# Mutating a minibinder against an N-acetyltransferase domain

Our target was an N-acetyltransferase domain-containing protein, possibly just one domain of it. Its site combined helices, strands and loops bearing both aromatic and charged side chains.

Target sequence: MIRKYTDSDIETIYEIVNDASIAYKGHIPADRWKEPYMPMDELKHEIGEGVVFYCLEEDGEICGVMGVQDVQDVKLIRHAYVRTNRRKGGIGTQLLHYLTNDSEKTILIGTWKDATWAIDFYLKNGFRQVSEEEKNVLLKKYWNIPDRQVETSVVLTNDK

The 71-residue minibinder met this site with two helices and a C-terminal tail.

Starting binder: NSEESIEDIIEDIIIEILLILIEIVRKMIEELEKDGEDEENRKIIEILEKILSTLVMLLFYFNGNPSAGQH

Modelled complex:
């Protein structure tokens, strides 16, 4: 079952994000890694900036989360994570389809260049990676991130 | 109608092994952290964390865990 988060879910979202983000440690540039990967004040700031989390529940337990943010003329998929103790696949796919089906706005996704598992996931779900030049433009237009993060990122889109 | 191919069975076995290894490595890190500050333990924990990160990455390849946008 997929549902919108409530304030009582914030601690669980924090746990899932910081559980699953361990895959970045040792795979993204060391200067981009921090402990915890997403501090609680950063999570709350993201929500305050308009990121709306959705939670996938199985047997009364949240096992995956995915955020969506309306920015200007696009929607951003933000902060998509699945618990590291789940055997069953398709949690990310269900969340992605729930948030992107019937969207009139173009969907953009930014992620680490070195997160090849994440890039592969979005490519398999009908997204395409944009050129390096277009990535630089889109990240500066729709995100608020440092130049070093722009350099180490890719952007995917469902736009033709 | 079930698509129980040999590849599906192998993938399920791989996922199960990865889940077991992830749990084992997490427990090893926990036990080393309980022993207090020791440079030898710190080095071992760093190696175990690299192993853990790779195991989790592989799990996500097989079960489809997306990455979010950046901040």

All structures and binding effects here were computed, and none was tested experimentally. Each variant was made from, and compared with, the best design so far, which we call the parent sequence.

## E16V, R26M, Y61R and N63L

Together, E16V, R26M, Y61R and N63L were expected to hurt binding. The original residues had formed salt bridges with target Arg87 and Asp19, packed against Trp117 and hydrogen-bonded to the Arg86 backbone. The variant could not be placed reliably, leaving its contacts unknown.

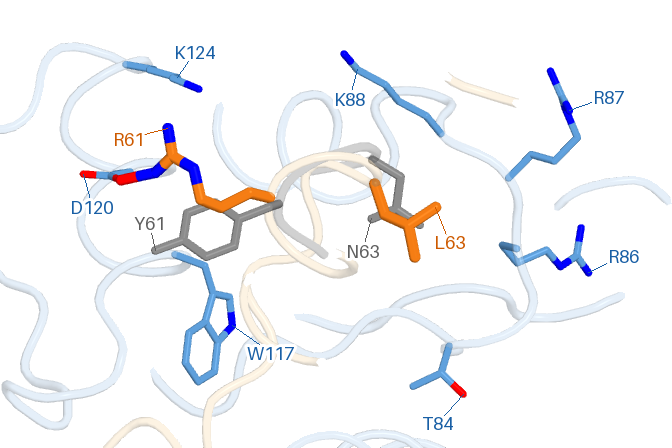
N63L and Y61R, with old side chains gray, new ones orange and target residues, including Arg86 and Trp117, blue. In every panel, a dashed line is a polar contact in that particular model; the description keeps to bonds found in a majority of the models.

## E16D and V56I

With E16D and V56I, computed binding stayed about level, so neither was kept. Binder Asp16 still paired with target Arg87, and Ile56 covered target Ile22, Ala23 and Thr84 as valine had, consistent with their conservative chemistry.

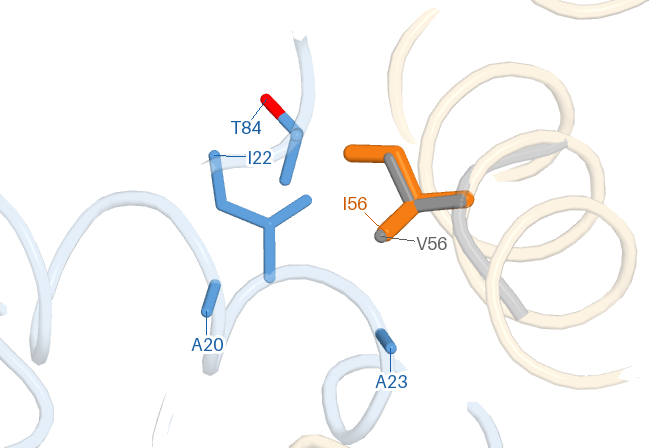
V56I beside target Ile22, Ala23 and Thr84.

## M57Q

M57Q made little difference to the calculation and was dropped. Glutamine preserved methionine's packing against target His27 and Trp117 and added hydrogen bonds to His27 and the Ala23 backbone. Those bonds may only have repaid the cost of removing the amide from water.

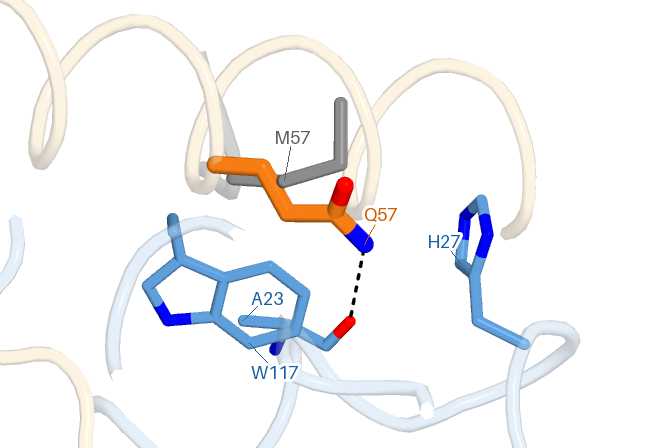
M57Q with target Ala23, His27 and Trp117.

## S53G and N65D

The calculation favored S53G with N65D, and both entered the parent sequence. Glycine gave up serine's hydrogen bonds to target Ile22, Ala23, Lys25 and His27. Binder Asp65 stayed against target Val82 and gained a bond to the Gly92 backbone, while binder Glu46 paired with target Lys25. Glycine may have let the helix settle differently, but neither mutation was tested alone.

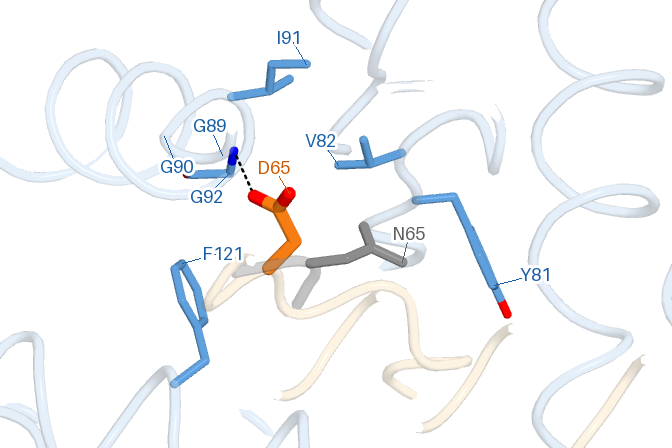
N65D near target Val82 and Gly92.

## K50Y and Q70K

Computed binding went up with K50Y and Q70K, and both were carried forward. Binder Lys50 had only grazed target Lys25, whereas tyrosine lay against Lys25 and Gly26, plausibly a better neighbor for a positive residue. Binder residue 70 moved from around target Ala80 and Tyr122 to Tyr37 and Met38, where its new charge paired with Glu42.

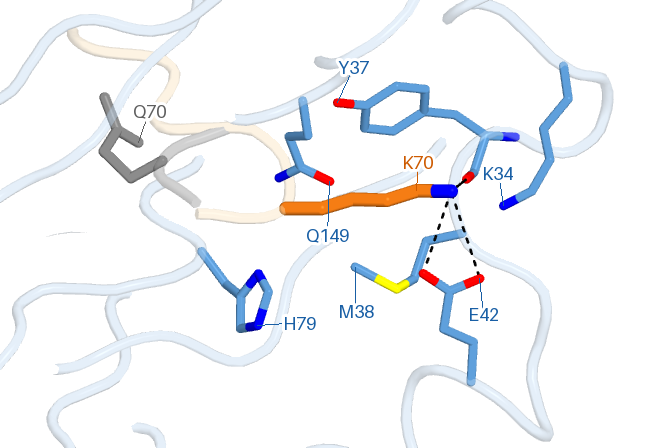
Q70K near target Tyr37, Met38 and Glu42, with the old binder laid onto the new pose.

## E46H, D65R, P66T and G69S

The combination of E46H, D65R, P66T and G69S was strongly disfavored by the calculation and discarded. The salt bridge to target Lys25 disappeared, and binder Arg65 shifted from target Val82 to Gly89. Threonine touched Val82 but lost proline's packing against target Ala80, Gly92 and Phe121. Serine's new bond to target Gly110 apparently could not compensate.

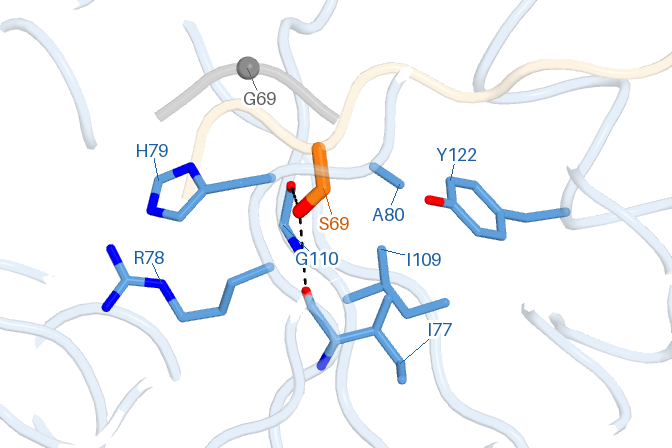
G69S beside target His79 and Gly110.

## F60Q, F62Y, A68N and H71Q

F60Q, F62Y, A68N and H71Q were jointly expected to help, giving a new parent sequence. Binder Gln60 traded phenylalanine's packing for hydrogen bonds to target Trp117 and the Ala20 backbone. Binder Asn68 kept alanine's backbone pairing with target Ala80 and added bonds to Tyr24, Ile77 and Tyr122.

Binder Gln71, like histidine, lay along target Gly110 to Trp112 and bonded to Ser153, while binder residue 62 made no lasting contact in either form. Well-placed amides may explain the gain, though the credit belonged to the set.

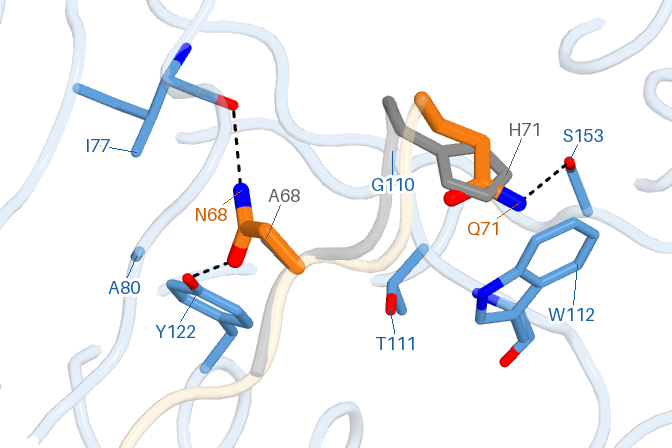
H71Q and A68N among target Ile77, Trp112, Tyr122 and Ser153.

## L19F, E49L, P66D and Q71V

Computed binding went down with L19F, E49L, P66D and Q71V, so the parent sequence stood. Phenylalanine touched the same target loop as before, but binder Leu49 lost the salt bridge to target Lys25. Aspartate brought a charge against target Trp117 and Phe121, probably an awkward setting, and valine lacked glutamine's bond to target Ser153.

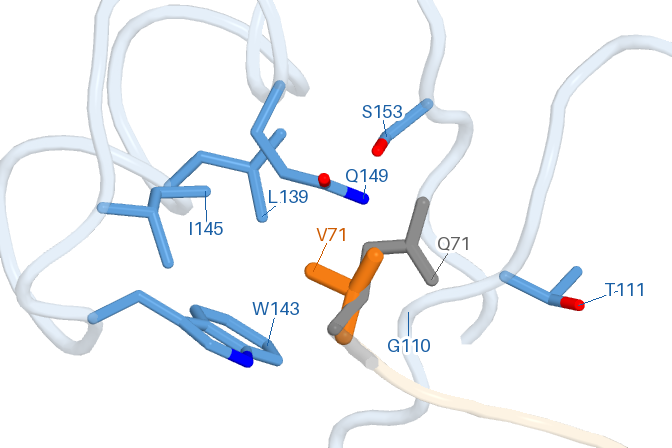
Q71V near target Gly110, Trp143 and Ser153.

## I15W and G53Y

I15W with G53Y was expected to hurt badly and was set aside. Binder Ile15 had rested on target Arg87, and binder Gly53 had skimmed target Ile22 and Ala23. Large rings may not have fitted, but no dependable arrangement emerged to check that idea.

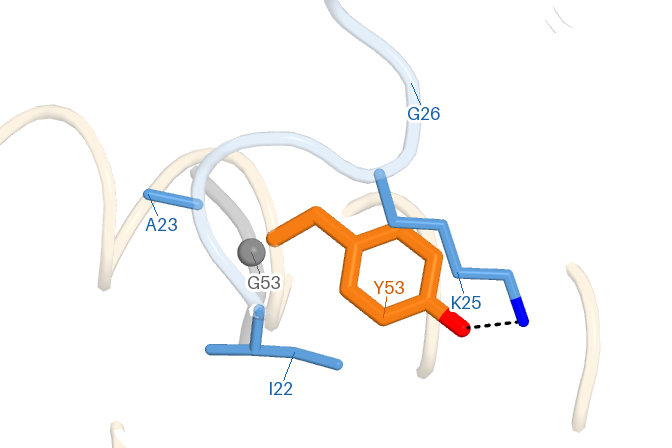
G53Y with target Ile22, Ala23, Lys25 and Gly26.

## Y50K, G53S, D65N and K70R

Y50K, G53S, D65N and K70R sent computed binding sharply down and were not retained. Serine recovered its hydrogen bonds and asparagine still touched target Val82, but tyrosine's packing against target Lys25 and Gly26 vanished. Arginine lost lysine's salt bridge to target Glu42 and lay near positive Arg32 and Lys34. Conserving the charge had not conserved the interaction.

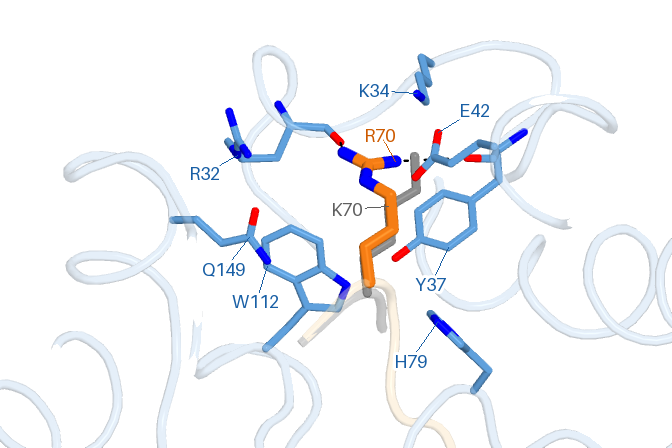
K70R among target Arg32, Lys34, Tyr37 and Glu42.

## Y50H and V56H

The calculation disfavored Y50H with V56H, leaving the parent sequence unchanged. Binder His50 reached target Lys25 but no longer Gly26. Binder His56 lost valine's contact with target Ala20 and put a polar ring against Ile22 and Ala23, which probably suited a hydrocarbon better.

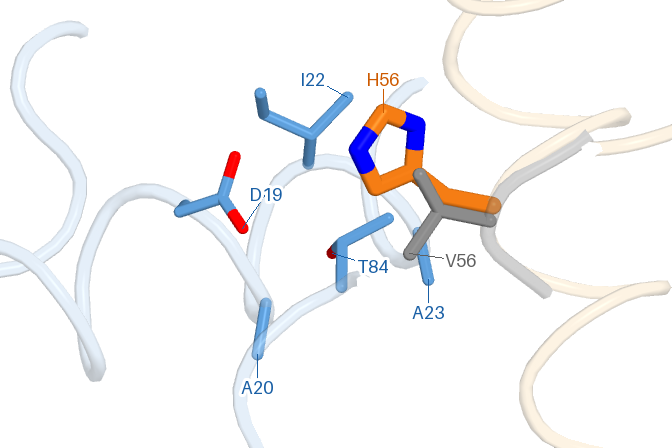
V56H beside target Ala20, Ile22, Ala23 and Thr84.

## Q71N

Q71N left computed binding essentially unchanged and was not adopted. The shorter residue exchanged glutamine's contacts around target Trp112 and Ser153 for hydrogen bonds to Trp143 and Gln149, suggesting that the tail's tip had comparable alternatives.

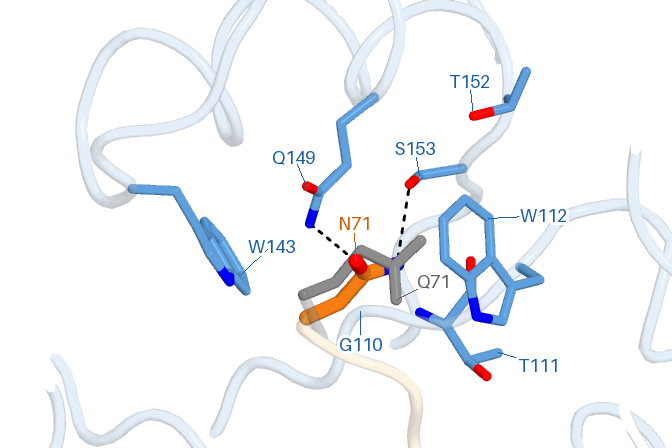
Q71N near target Trp143, Gln149 and Ser153.

## Q60N and N68Q

A large drop in computed binding followed Q60N and N68Q, and both were rejected. Binder Asn60 touched target Trp117 but lost the bonds to it and Ala20. Binder Gln68 retained its hydrogen-bond partners yet stopped packing against target His79 and Ala80. Since both remained amides, length seemed to matter at one or both positions.

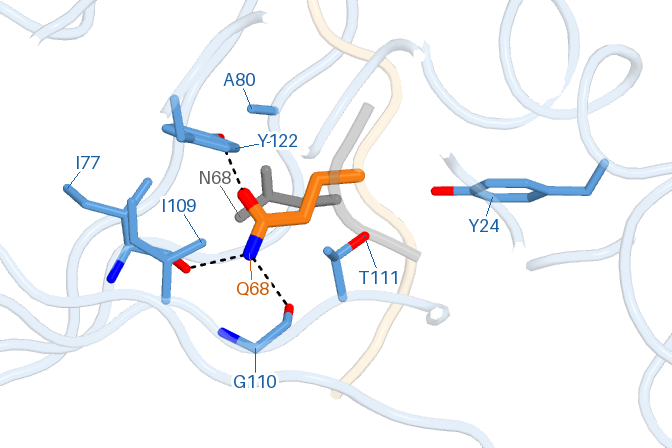
N68Q among target Tyr24, Ile77, Ala80 and Tyr122.

## Y50E, G53S, N68A and Q71R

The variant carrying Y50E, G53S, N68A and Q71R was disfavored by the calculation and went no further. Glutamate did not replace tyrosine's hold on target Lys25, despite its complementary charge. Alanine lost the bonds to target Ile77 and Tyr122, and arginine left target Ser153 for the positive neighborhood of Arg32 and Lys34. Serine's restored bonds apparently did not offset these changes.

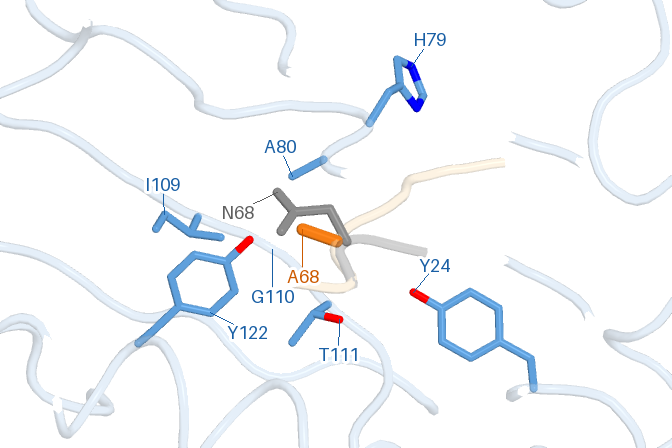
N68A with target His79, Ala80 and Tyr122.

## E46L, L52R, M57E and Q71K

E46L, L52R, M57E and Q71K were expected to hurt greatly, and the parent sequence remained. They removed an acidic partner of target Lys25 and introduced charges where neutral side chains had met target Ile22, Trp117 and Trp112. Burying those charges could have been costly, although the modeled complex was too uncertain to say.

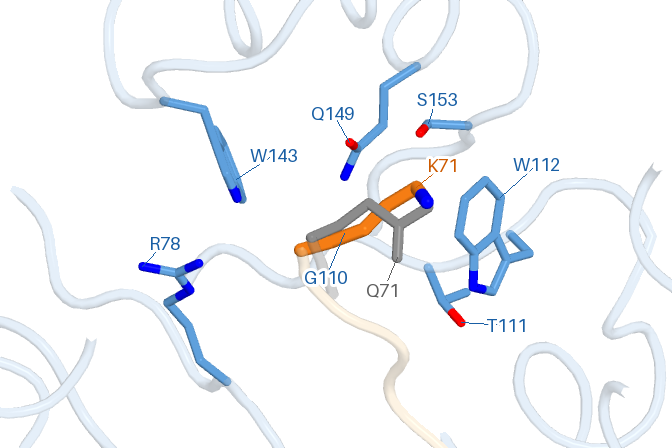
Q71K near target Gly110, Trp112 and Ser153.

## E16D

On its own, E16D raised computed binding and was kept. Aspartate held the salt bridge to target Arg87 without glutamate's packing, while binder Glu11 and Asn63 gained contacts with target Lys88. The shorter acid perhaps seated the binder better against this loop. Its earlier neutral showing had included V56I and a different parent sequence, either of which could have masked a benefit.

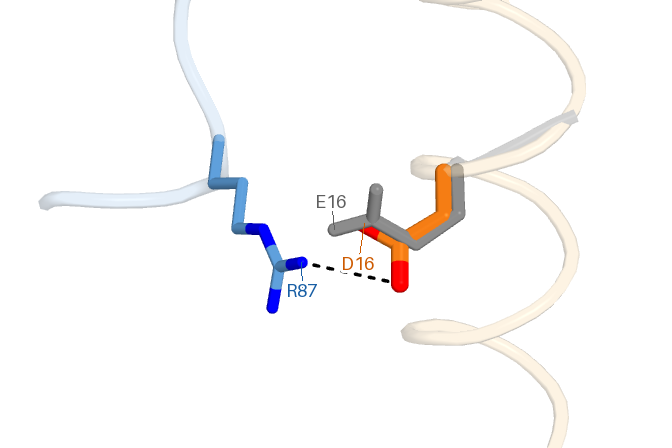
E16D beside target Arg87.

## P66F

P66F lowered computed binding, so proline stayed. Phenylalanine met target Ala118, Phe121 and Tyr122 but left Ala80, Val82 and Gly92, and binder Ser67 lost bonds to target Tyr24 and Thr111. Proline's compact, rigid ring may have shaped the tail, consistent with the setbacks in variants carrying threonine or aspartate there.

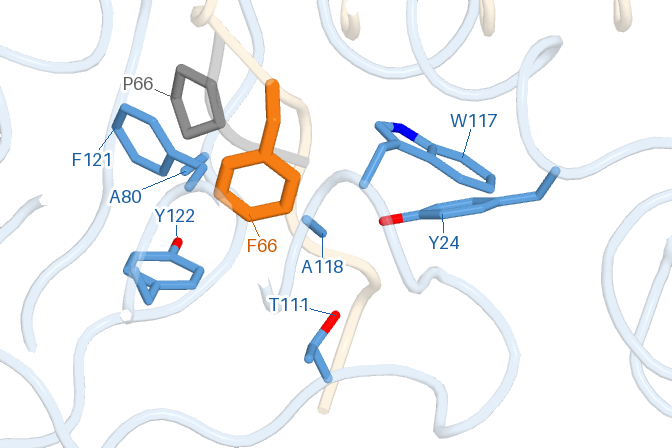
P66F among target Ala80, Ala118, Phe121 and Tyr122.

## The resulting design and the target's preferences

The best design carried E16D, K50Y, S53G, F60Q, F62Y, N65D, A68N, Q70K and H71Q, and the calculation strongly favored it over the start.

Final binder: NSEESIEDIIEDIIIDILLILIEIVRKMIEELEKDGEDEENRKIIEILEYILGTLVMLLQYYNGDPSNGKQ

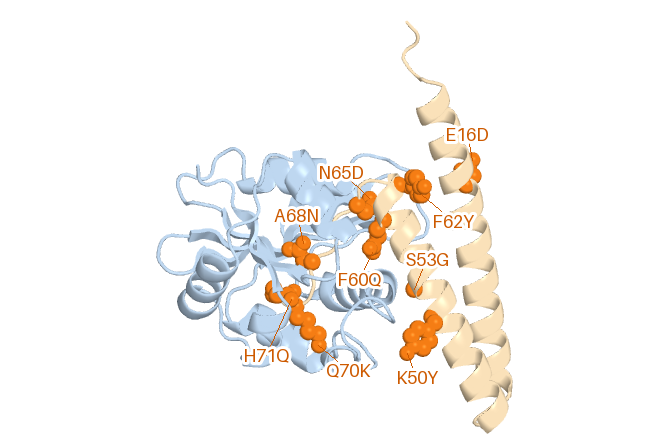
The final complex, with the target pale blue, the binder pale orange and side chains differing from the start as orange spheres.

On the binder's first helix, the predictions favored a short acid, Asp16, facing target Arg87. Binder Ile15 and Leu19 packed on the same loop, and Arg26 paired with target Asp19. On the second helix, they favored Glu46, Glu49 and aromatic Tyr50 around target Lys25, tiny Gly53, nonpolar Leu52 and Val56 over target Ile22, and a Gln60 amide reaching target Ala20 and Trp117.

In the tail, the favored pattern was Asp65 and Pro66 against target Val82, Asn68 bonding to target Ile77 and Tyr122, Lys70 pairing with target Glu42, and a neutral amide at the tip. Most of these preferences were inferred from grouped mutations. With that caution, the predictions argued against bulk at binder positions 53 and 66, charges on nonpolar patches, losing the acids near target Lys25, and treating similar side chains of different lengths as interchangeable.